# Shaping a minibinder against a Coprobacillaceae receiver domain

The target is a cyclic-phosphate processing receiver domain-containing protein from Coprobacillaceae, possibly just one domain of it: YYVCLGAAGGKEWKVNMKLFVDDVRDPVGEGFTVVRQYKQAVLLLDLLEFDFISLDYDIQDGYTGLDILKYMSDNNKYPKSQLNIHSTHSIGSVAMYKYAKEHFPHNIRITQNTIR

The starting binder is a 93-residue miniprotein: MSKSAIEKLAEKLLKYLELLIEFAREAAKNGDKTTLIGLRRTFKMLARKVRKLAKKDPDVSEEVMKRAKKLEKSMDKVMKEFAEMQKKKKKSQ

Backbone model:
């Protein structure tokens, strides 16, 4: 992306940028951008670089957090440091964890902390 | 970077600003203050980038700056209307 790459502006977008995707709930703590829908999440992933991303499994519009992970790997839109899966959905959370471990760069920490 | 590439980038950013306003209107309609605040912050960061491009590069048309300012006013209106809704909701409780 020219916006992210050409300006060296990654540092301007980088500081304290956290993304939280959940159709109902809000995160604990500060510095989160919160979105409720798949289309909102992918727009922000296109526009911004995040240090930390936390995803639920159940997302509105018939999408899941697994769909967001696939978008991230298909488009090389990764968090700088950590992906968290905060879903309590047992099958979905495991599928997301497995997918991220298989497809994400190895320098990205992948966690399943249900505290948001 | 060619002149066409820089103006094309600015126009793409304007389309993203429009989408952010649409999402902000949805969040405001739903009473979702948390989402609205984050979308507004993202909008402001992106709008600042558009203004910087328009000021620094003479190849970016005046129309881009004019449209960015109009979109900033639109976001301000969303925030104002949301604040008014929150006041009315509080009084009716």
């Amino acid at each position: 992306y020219y916006v992210c790459l050409g300006a060296a502006g990654g540092k301007e977008w980088k500081v304290n940028m956290k993304l939280f995707v959940d159709d109902v709930r809000d995160p604990v703590g500060e510095g989160f951008t919160v979105v409720r829908q798949y289309k909102q999440a992918v727009l922000l992933l296109d526009l911004l670089e995040f240090d930390f991303i936390s995803l639920d499994y159940d997302i509105q519009d018939g999408y899941t957090g697994l769909d967001i992970l696939k978008y991230m790997s298909d488009n090389n839109k990764y968090p700088k440091s950590q992906l968290n899966i905060h879903s309590t959905h047992s099958i979905g959370s495991v599928a997301m964890y497995k997918y991220a471990k298989e497809h994400f760069p190895h320098n990205i920490r992948i966690t399943q902390n249900t505290i948001r | 970077m060619s002149k066409s590439a820089i103006e094309k980038l600015a126009e793409k950013l304007l389309k993203y600003l429009e989408l952010l306003i649409e999402f902000a209107r949805e969040a405001a309609k739903n009473g979702d203050k948390t989402t609205l605040i984050g979308l507004r912050r993202t909008f402001k960061m992106l709008a600042r980038k558009v203004r910087k491009l328009a000021k620094k590069d003479p190849d970016v048309s005046e129309e881009v700056m004019k449209r960015a300012k109009k979109l900033e006013k639109s976001m301000d209106k969303v925030m104002k209307e949301f604040a008014e809704m929150q006041k009315k909701k509080k009084k009716s409780q």

The site centres on a target helix bearing Lys39, Gln40, Leu43, Leu44, Asp46 and Leu47, with Leu48 just beyond. Nearby lie the target's strand from Thr33 to Val35 and its loop residues Asp26, Arg36 and Gln37. The binder meets this surface with two helices and their connecting loop.

All structures here are computer models, and all binding effects are predicted from them rather than measured. Each variant is built on the current lead, the best design so far, and compared with it. Substitutions and residues belong to the binder unless marked as the target's.

## The two helices and their connecting loop

What is the expected outcome of Y16R with L46Y? Binding is likely comparable to the starting design's. Tyr16 packs on target Leu43 and Leu47, whereas Arg16 lies against target Leu47 and Leu48 and hydrogen-bonds to the former's backbone. Position 46 moves from target Leu47 to Leu48. The pose shifts, and gains and losses apparently cancel.

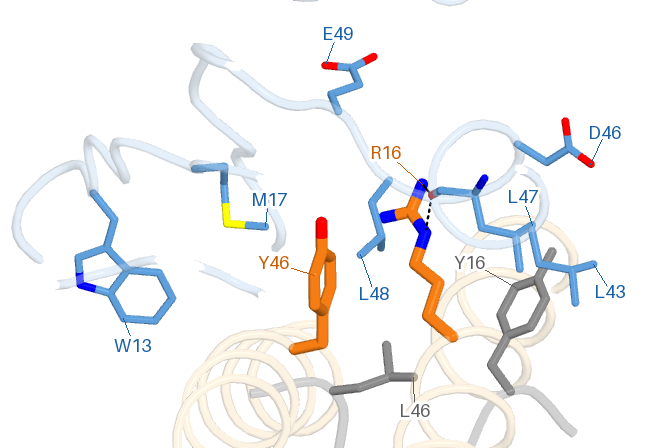
Y16R and L46Y near target Leu43, Leu47 and Leu48, with old side chains gray, new ones orange and target residues blue. The close-ups each come from a single predicted structure, whose polar contacts are dashed; the discussion ignores those that don't recur across predictions.

What consequence is predicted for L20F with L46I? Engagement is probably much weaker. Phe20 trades the leucine's contact with target Leu43 for target Leu44 and Leu47, while Ile46 only grazes target Leu47. Both remain hydrophobic, so shape may be the problem, though either could be responsible.

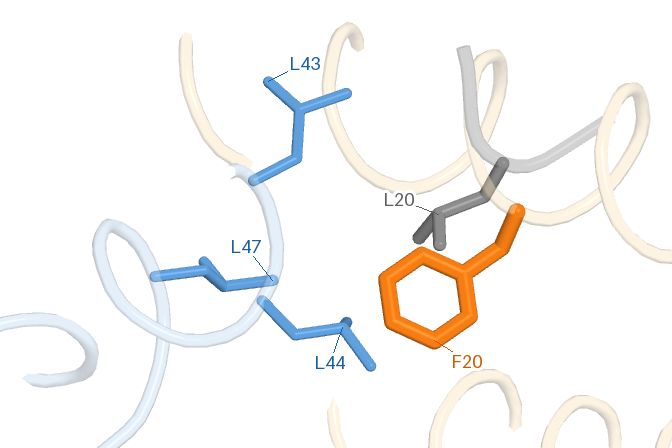
L20F beside target Leu43, Leu44 and Leu47.

What happens to predicted affinity when D32E is introduced? It falls sharply. Asp32, in the connecting loop, forms a salt bridge with target Arg36 despite lying near the like-charged target Asp26. Glu32 hardly reaches that arginine, the pose shifts, and Thr35 loses its hydrogen bond to it. With charge unchanged, the extra methylene seems to misplace the carboxylate.

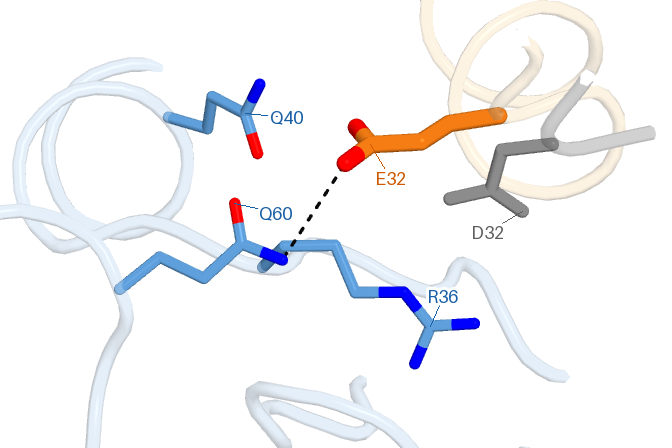
D32E with target Arg36, Gln40 and Gln60.

Is M1F with L9I favourable or unfavourable for predicted binding? Neither; it looks neutral. Position 1 makes no lasting contact with either side chain. Ile9 gives up the leucine's packing on target Tyr2, suggesting that this contact contributes little.

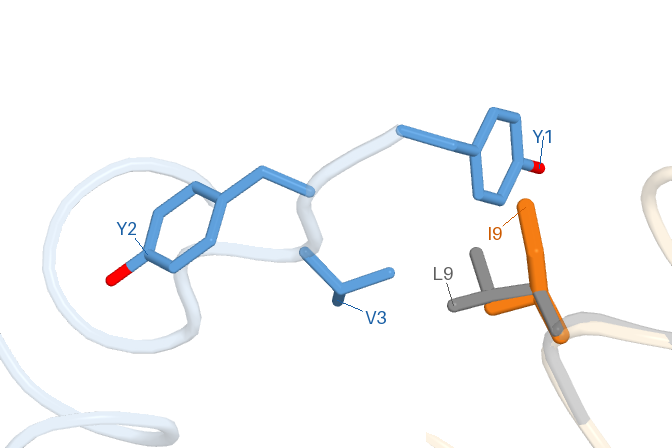
L9I near target Tyr1, Tyr2 and Val3.

What does Y16F with E26K do to predicted affinity? It reduces it. Phe16 slides from target Leu43 toward Leu48 as the pose shifts. Lys26 hydrogen-bonds to target Gln37, but the glutamate's salt bridge with target Lys39 is gone. Charge reversal is a plausible cause, although Leu20, Phe23 and Thr42 also lose packing.

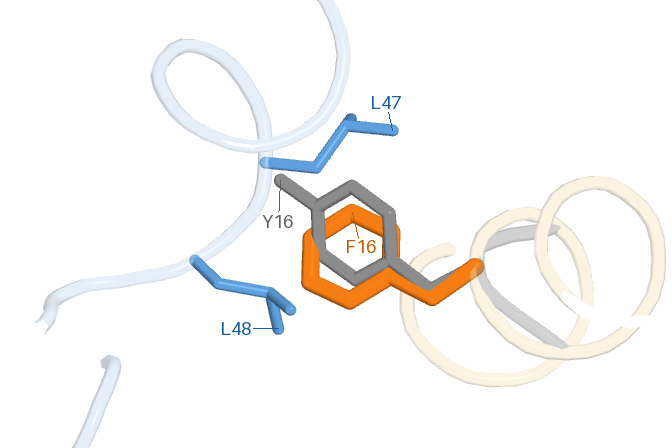
Y16F near target Leu47 and Leu48, with the old binder laid onto the new pose.

After L9V and M45L, does predicted binding go down? No, it stays level. Val9 lets go of target Tyr2. Met45 packs on target Trp13 and Met17, while Leu45 merely brushes the latter. A new salt bridge from Arg48 to target Glu12 may compensate, or the lost contacts may be minor.

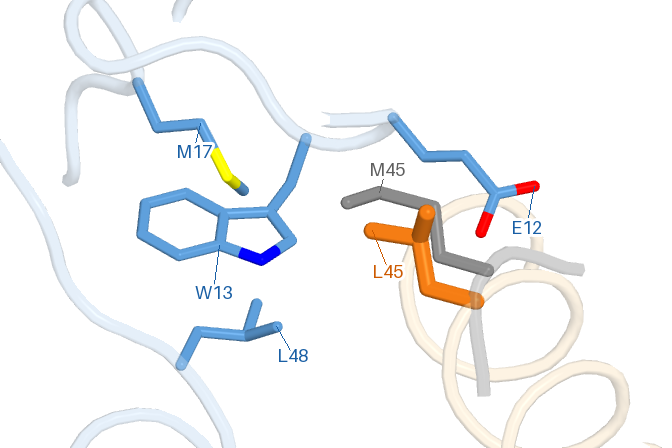
M45L with target Glu12, Trp13 and Met17.

## Along the target's strand and helix

How is T35V with K49S expected to compare with the current lead? Binding is likely improved, and this variant becomes the lead. Thr35 hydrogen-bonds to target Arg36; the similarly sized but nonpolar Val35 packs on target Val34, Val35 and Arg36. Position 49 makes only glancing contacts before and after. Better packing on the strand is a reasonable explanation, but the substitutions are not tested separately.

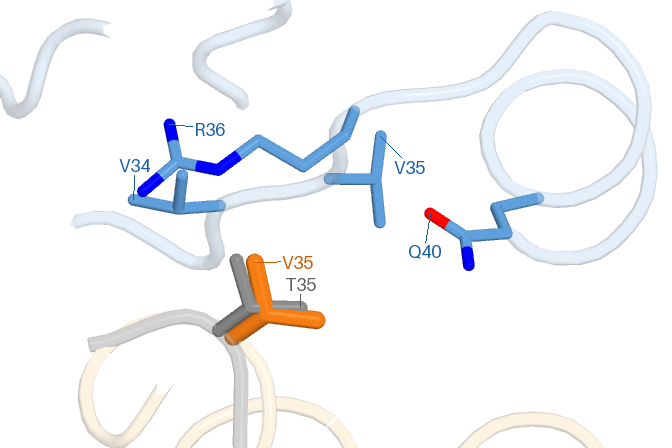
T35V against target Val34, Val35 and Arg36.

How are K12R and L13V predicted to affect engagement? It is probably weaker. Position 12 goes from brushing target Val3 to brushing target Tyr1, and Val13 grazes target Val3 where leucine has no steady partner. These faint contacts do not explain the decline.

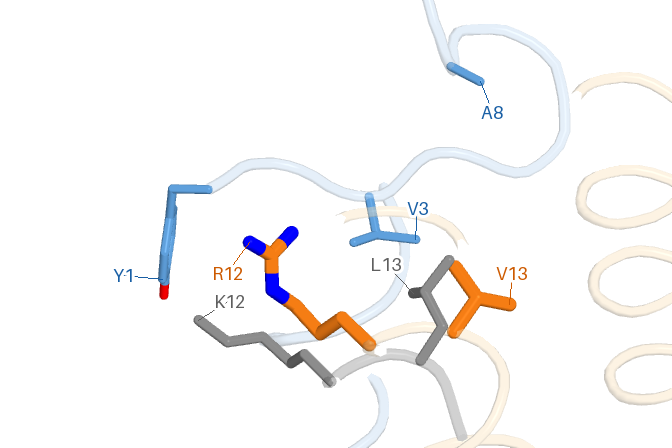
K12R and L13V near target Tyr1, Val3 and Ala8.

What happens to modelled affinity with L20V and S49T? It falls. The shorter Val20 scarcely reaches target Leu43, on which leucine packs, and Thr49 loses the serine's light contacts with target Leu5, Ala8 and Gly9. Thinner hydrophobic packing at position 20 seems the likelier cause.

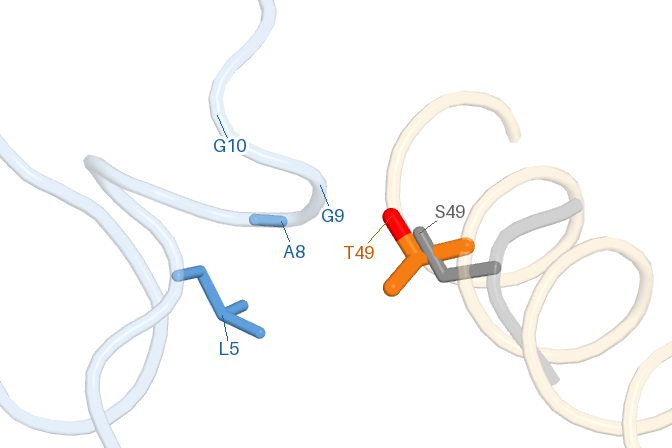
S49T near target Leu5, Ala8 and Gly9.

Is K29E with S49R favourable for predicted binding? It looks neutral. Position 29 has no steady target partner with either charge. Arg49 packs on target Leu5, which serine only skims, and Thr42 regains target Leu48, without an overall benefit. The lead keeps Ser49.

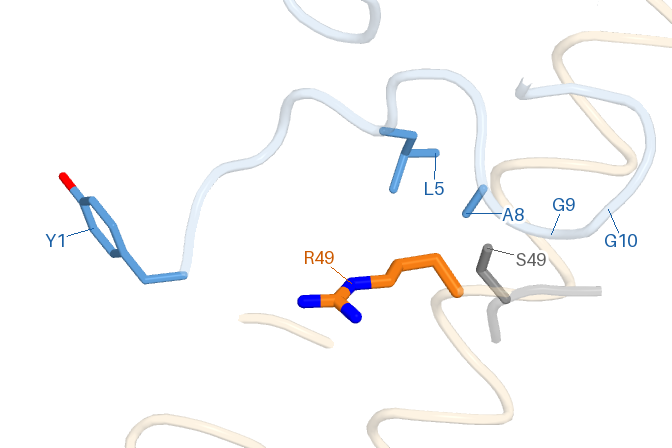
S49R near target Leu5, Ala8 and Gly9.

What does A5F with D32Y do to computed affinity? It reduces it greatly. The variant cannot be placed reliably on the target, so its contacts are unknown. Ala5 has no steady contact to lose, whereas tyrosine cannot reproduce the salt bridge from Asp32 to target Arg36. Together with D32E, this points toward position 32.

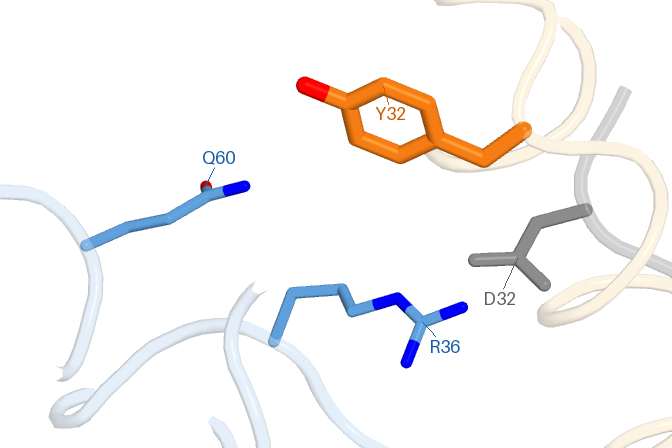
D32Y with target Arg36 and Gln60.

After Y16K, does predicted binding go down? No, it goes up, and this variant becomes the current lead. Like tyrosine, Lys16 packs on target Leu43 and Leu47, but it adds a salt bridge with target Asp46. Lysine seems suited to this edge of the hydrophobic patch, with its carbon chain covering the leucines and its charged tip reaching the acid. The earlier arginine, paired with L46Y, makes no such bridge.

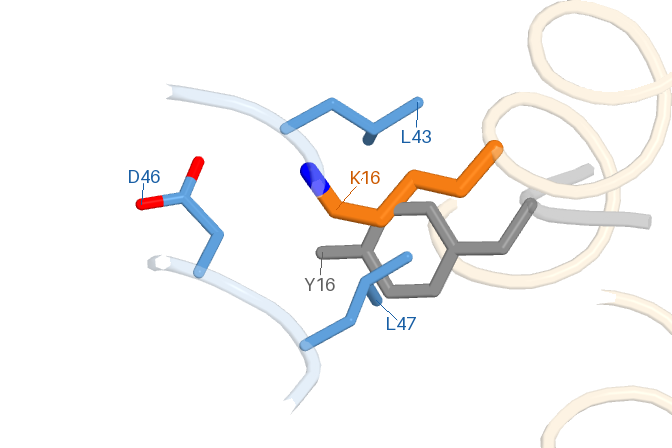
Y16K with target Leu43, Asp46 and Leu47.

## The leucine patch and its borders

What outcome is expected from E26W with S49P? Binding is likely impaired. In the current lead, Glu26 hydrogen-bonds to target Gln37; Trp26 instead packs on target Arg36, Gln37 and Gln40. Pro49 only grazes target Leu5. Losing the polar bond may hurt, as may placing proline, which lacks a backbone amide hydrogen, in the second helix.

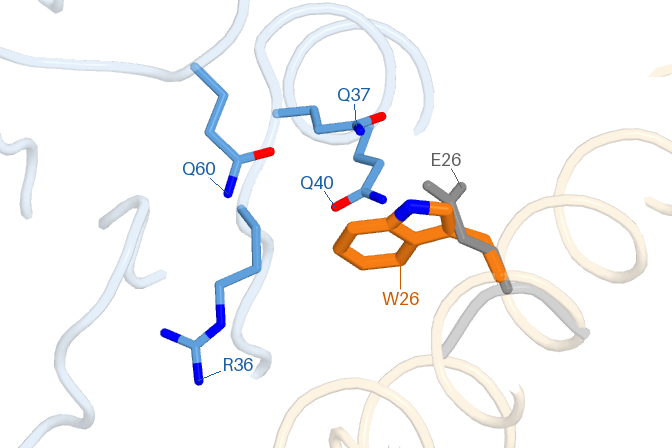
E26W against target Arg36, Gln37 and Gln40.

What is the predicted consequence of L19A with K52Y? Engagement is probably far weaker. Leu19 packs on target Leu43, which the small Ala19 can hardly reach. Tyr52 loses the lysine's hydrogen bond to the backbone of target Ala8 and finds no steady replacement. Either loss could matter.

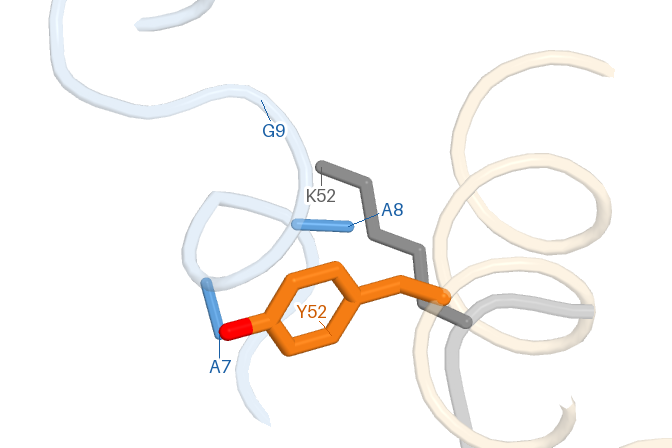
K52Y near target Ala7, Ala8 and Gly9.

What happens to predicted affinity when L20F and R41H are introduced? It falls. Phe20 keeps target Leu43 this time and adds target Leu44 and Leu47, while His41 loses the arginine's packing on target Glu12. The ring may fit poorly despite its wider reach, or the cost may lie at position 41.

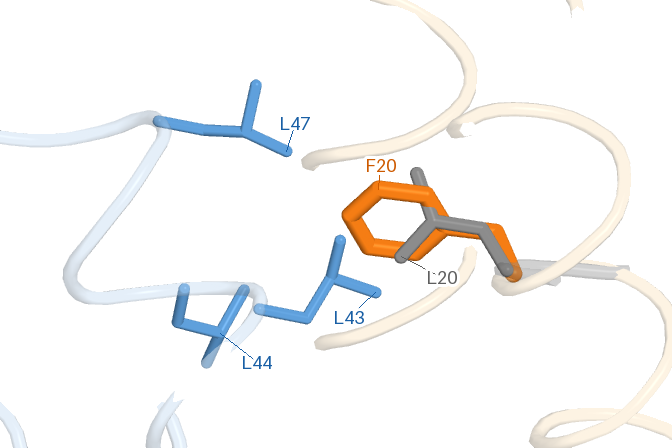
L20F against target Leu43, Leu44 and Leu47.

Is L20Y with F23T favourable or unfavourable for modelled binding? It is unfavourable. Tyr20 leaves target Leu43 for Leu44 and Leu47. Phe23 spans target Lys39, Gln40 and Leu43, but the small Thr23 retains only Gln40. Both positions thus abandon target Leu43, which plausibly outweighs the packing gained elsewhere.

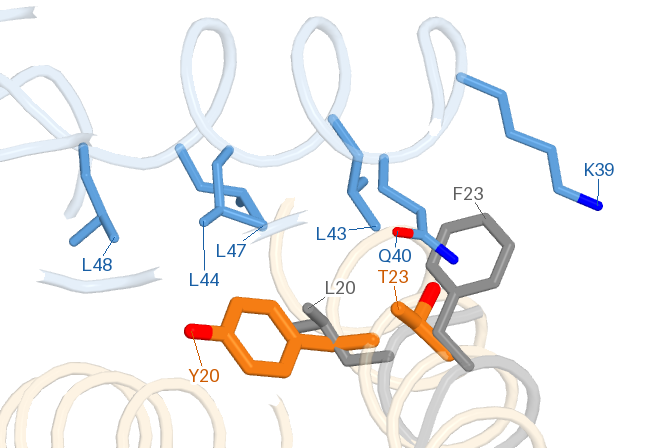
L20Y and F23T along target Lys39, Gln40, Leu43, Leu44 and Leu47.

What does I6M with L9I do to predicted affinity? It leaves it about the same. Met6 loses the isoleucine's packing on target Tyr1, while Ile9 settles against that tyrosine, which Leu9 only brushes. As before, contacts with the target's N-terminus appear to matter little.

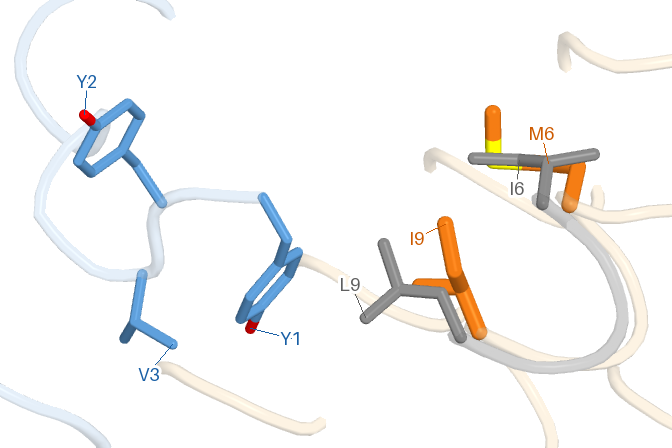
I6M and L9I near target Tyr1, Tyr2 and Val3.

After L46T and S49R, does predicted binding go down? No, it rises, and this variant becomes the current lead. Leu46 packs on target Leu5 and Leu47, whereas Thr46 just skims the latter. Arg49 replaces the serine's faint contacts with a hydrogen bond to the backbone of target Leu47. The pose shifts, bringing Leu20 and Thr42 onto that leucine too. Since S49R brings no gain in its earlier pairing, the smaller residue at 46 may let the arginine and both helices settle differently.

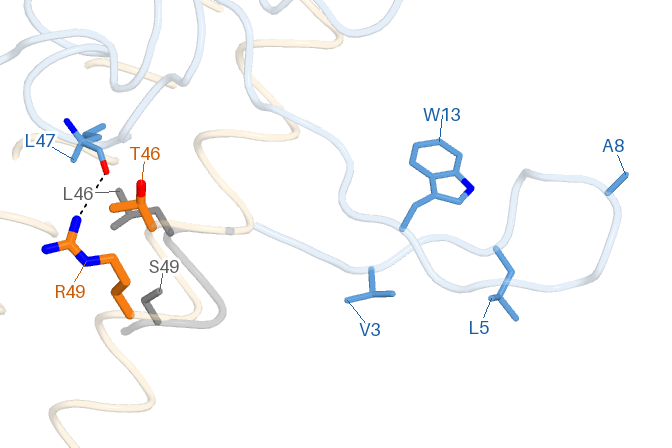
L46T and S49R near target Leu5, Trp13 and Leu47.

How is E26R with V35I expected to compare with the current lead? Binding is likely much impaired, and no dependable pose emerges. In the lead, Glu26 hydrogen-bonds to target Gln37 and Val35 packs on target Val34 and Arg36. Arginine could be repelled by target Arg36 and Lys39, or isoleucine could crowd the strand, but neither idea can be checked without a pose.

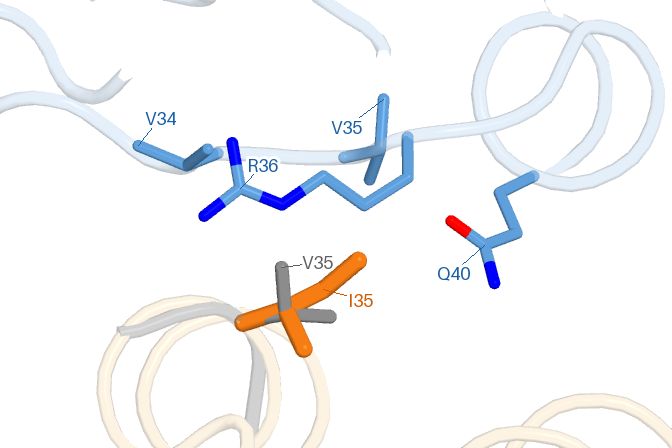
V35I near target Val34, Val35 and Arg36, with the variant laid onto the earlier design's pose.

## The whole interface

The best design overall carries Y16K, T35V, L46T and K49R relative to the start: MSKSAIEKLAEKLLKKLELLIEFAREAAKNGDKTVLIGLRRTFKMTARRVRKLAKKDPDVSEEVMKRAKKLEKSMDKVMKEFAEMQKKKKKSQ

Its predicted binding is far better than the starting design's, and its interface is modelled with confidence.

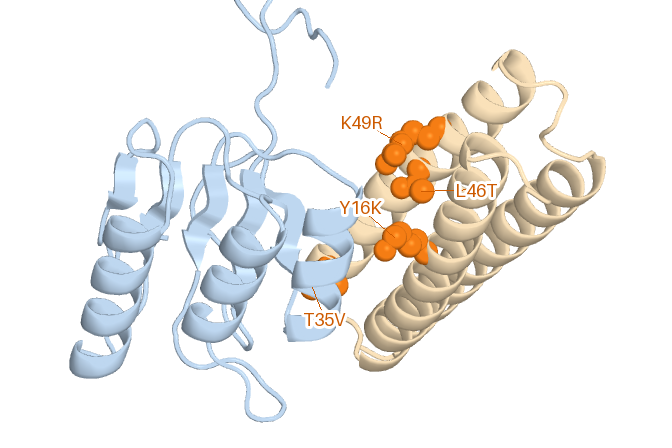
The final complex, with the target pale blue, the binder pale orange and side chains that differ from the start as orange spheres.

The predictions favour a hydrophobic centre in which Leu19, Leu20 and Phe23 cover target Leu43, while Thr42 and Met45 pack on the neighbouring leucines. At its border, they favour Lys16 reaching target Asp46, and the small Thr46 together with Arg49, which bonds to the backbone of target Leu47. Toward the strand, they favour the short acid Asp32 facing target Arg36 and the compact, nonpolar Val35. The best design also keeps Thr34 bonded to target Asp26 and Glu26 bonded to target Gln37.

The modelled results argue against lengthening or neutralising Asp32, shrinking Leu19 or Phe23, replacing Leu20 with valine or an aromatic, and putting a basic or bulky residue at 26. Positions 1, 6, 9 and 29 appear tolerant of the changes tried. Only D32E and Y16K are tested alone, so the clearest predicted preferences are for charged side chains of the right length beside target Arg36 and Asp46.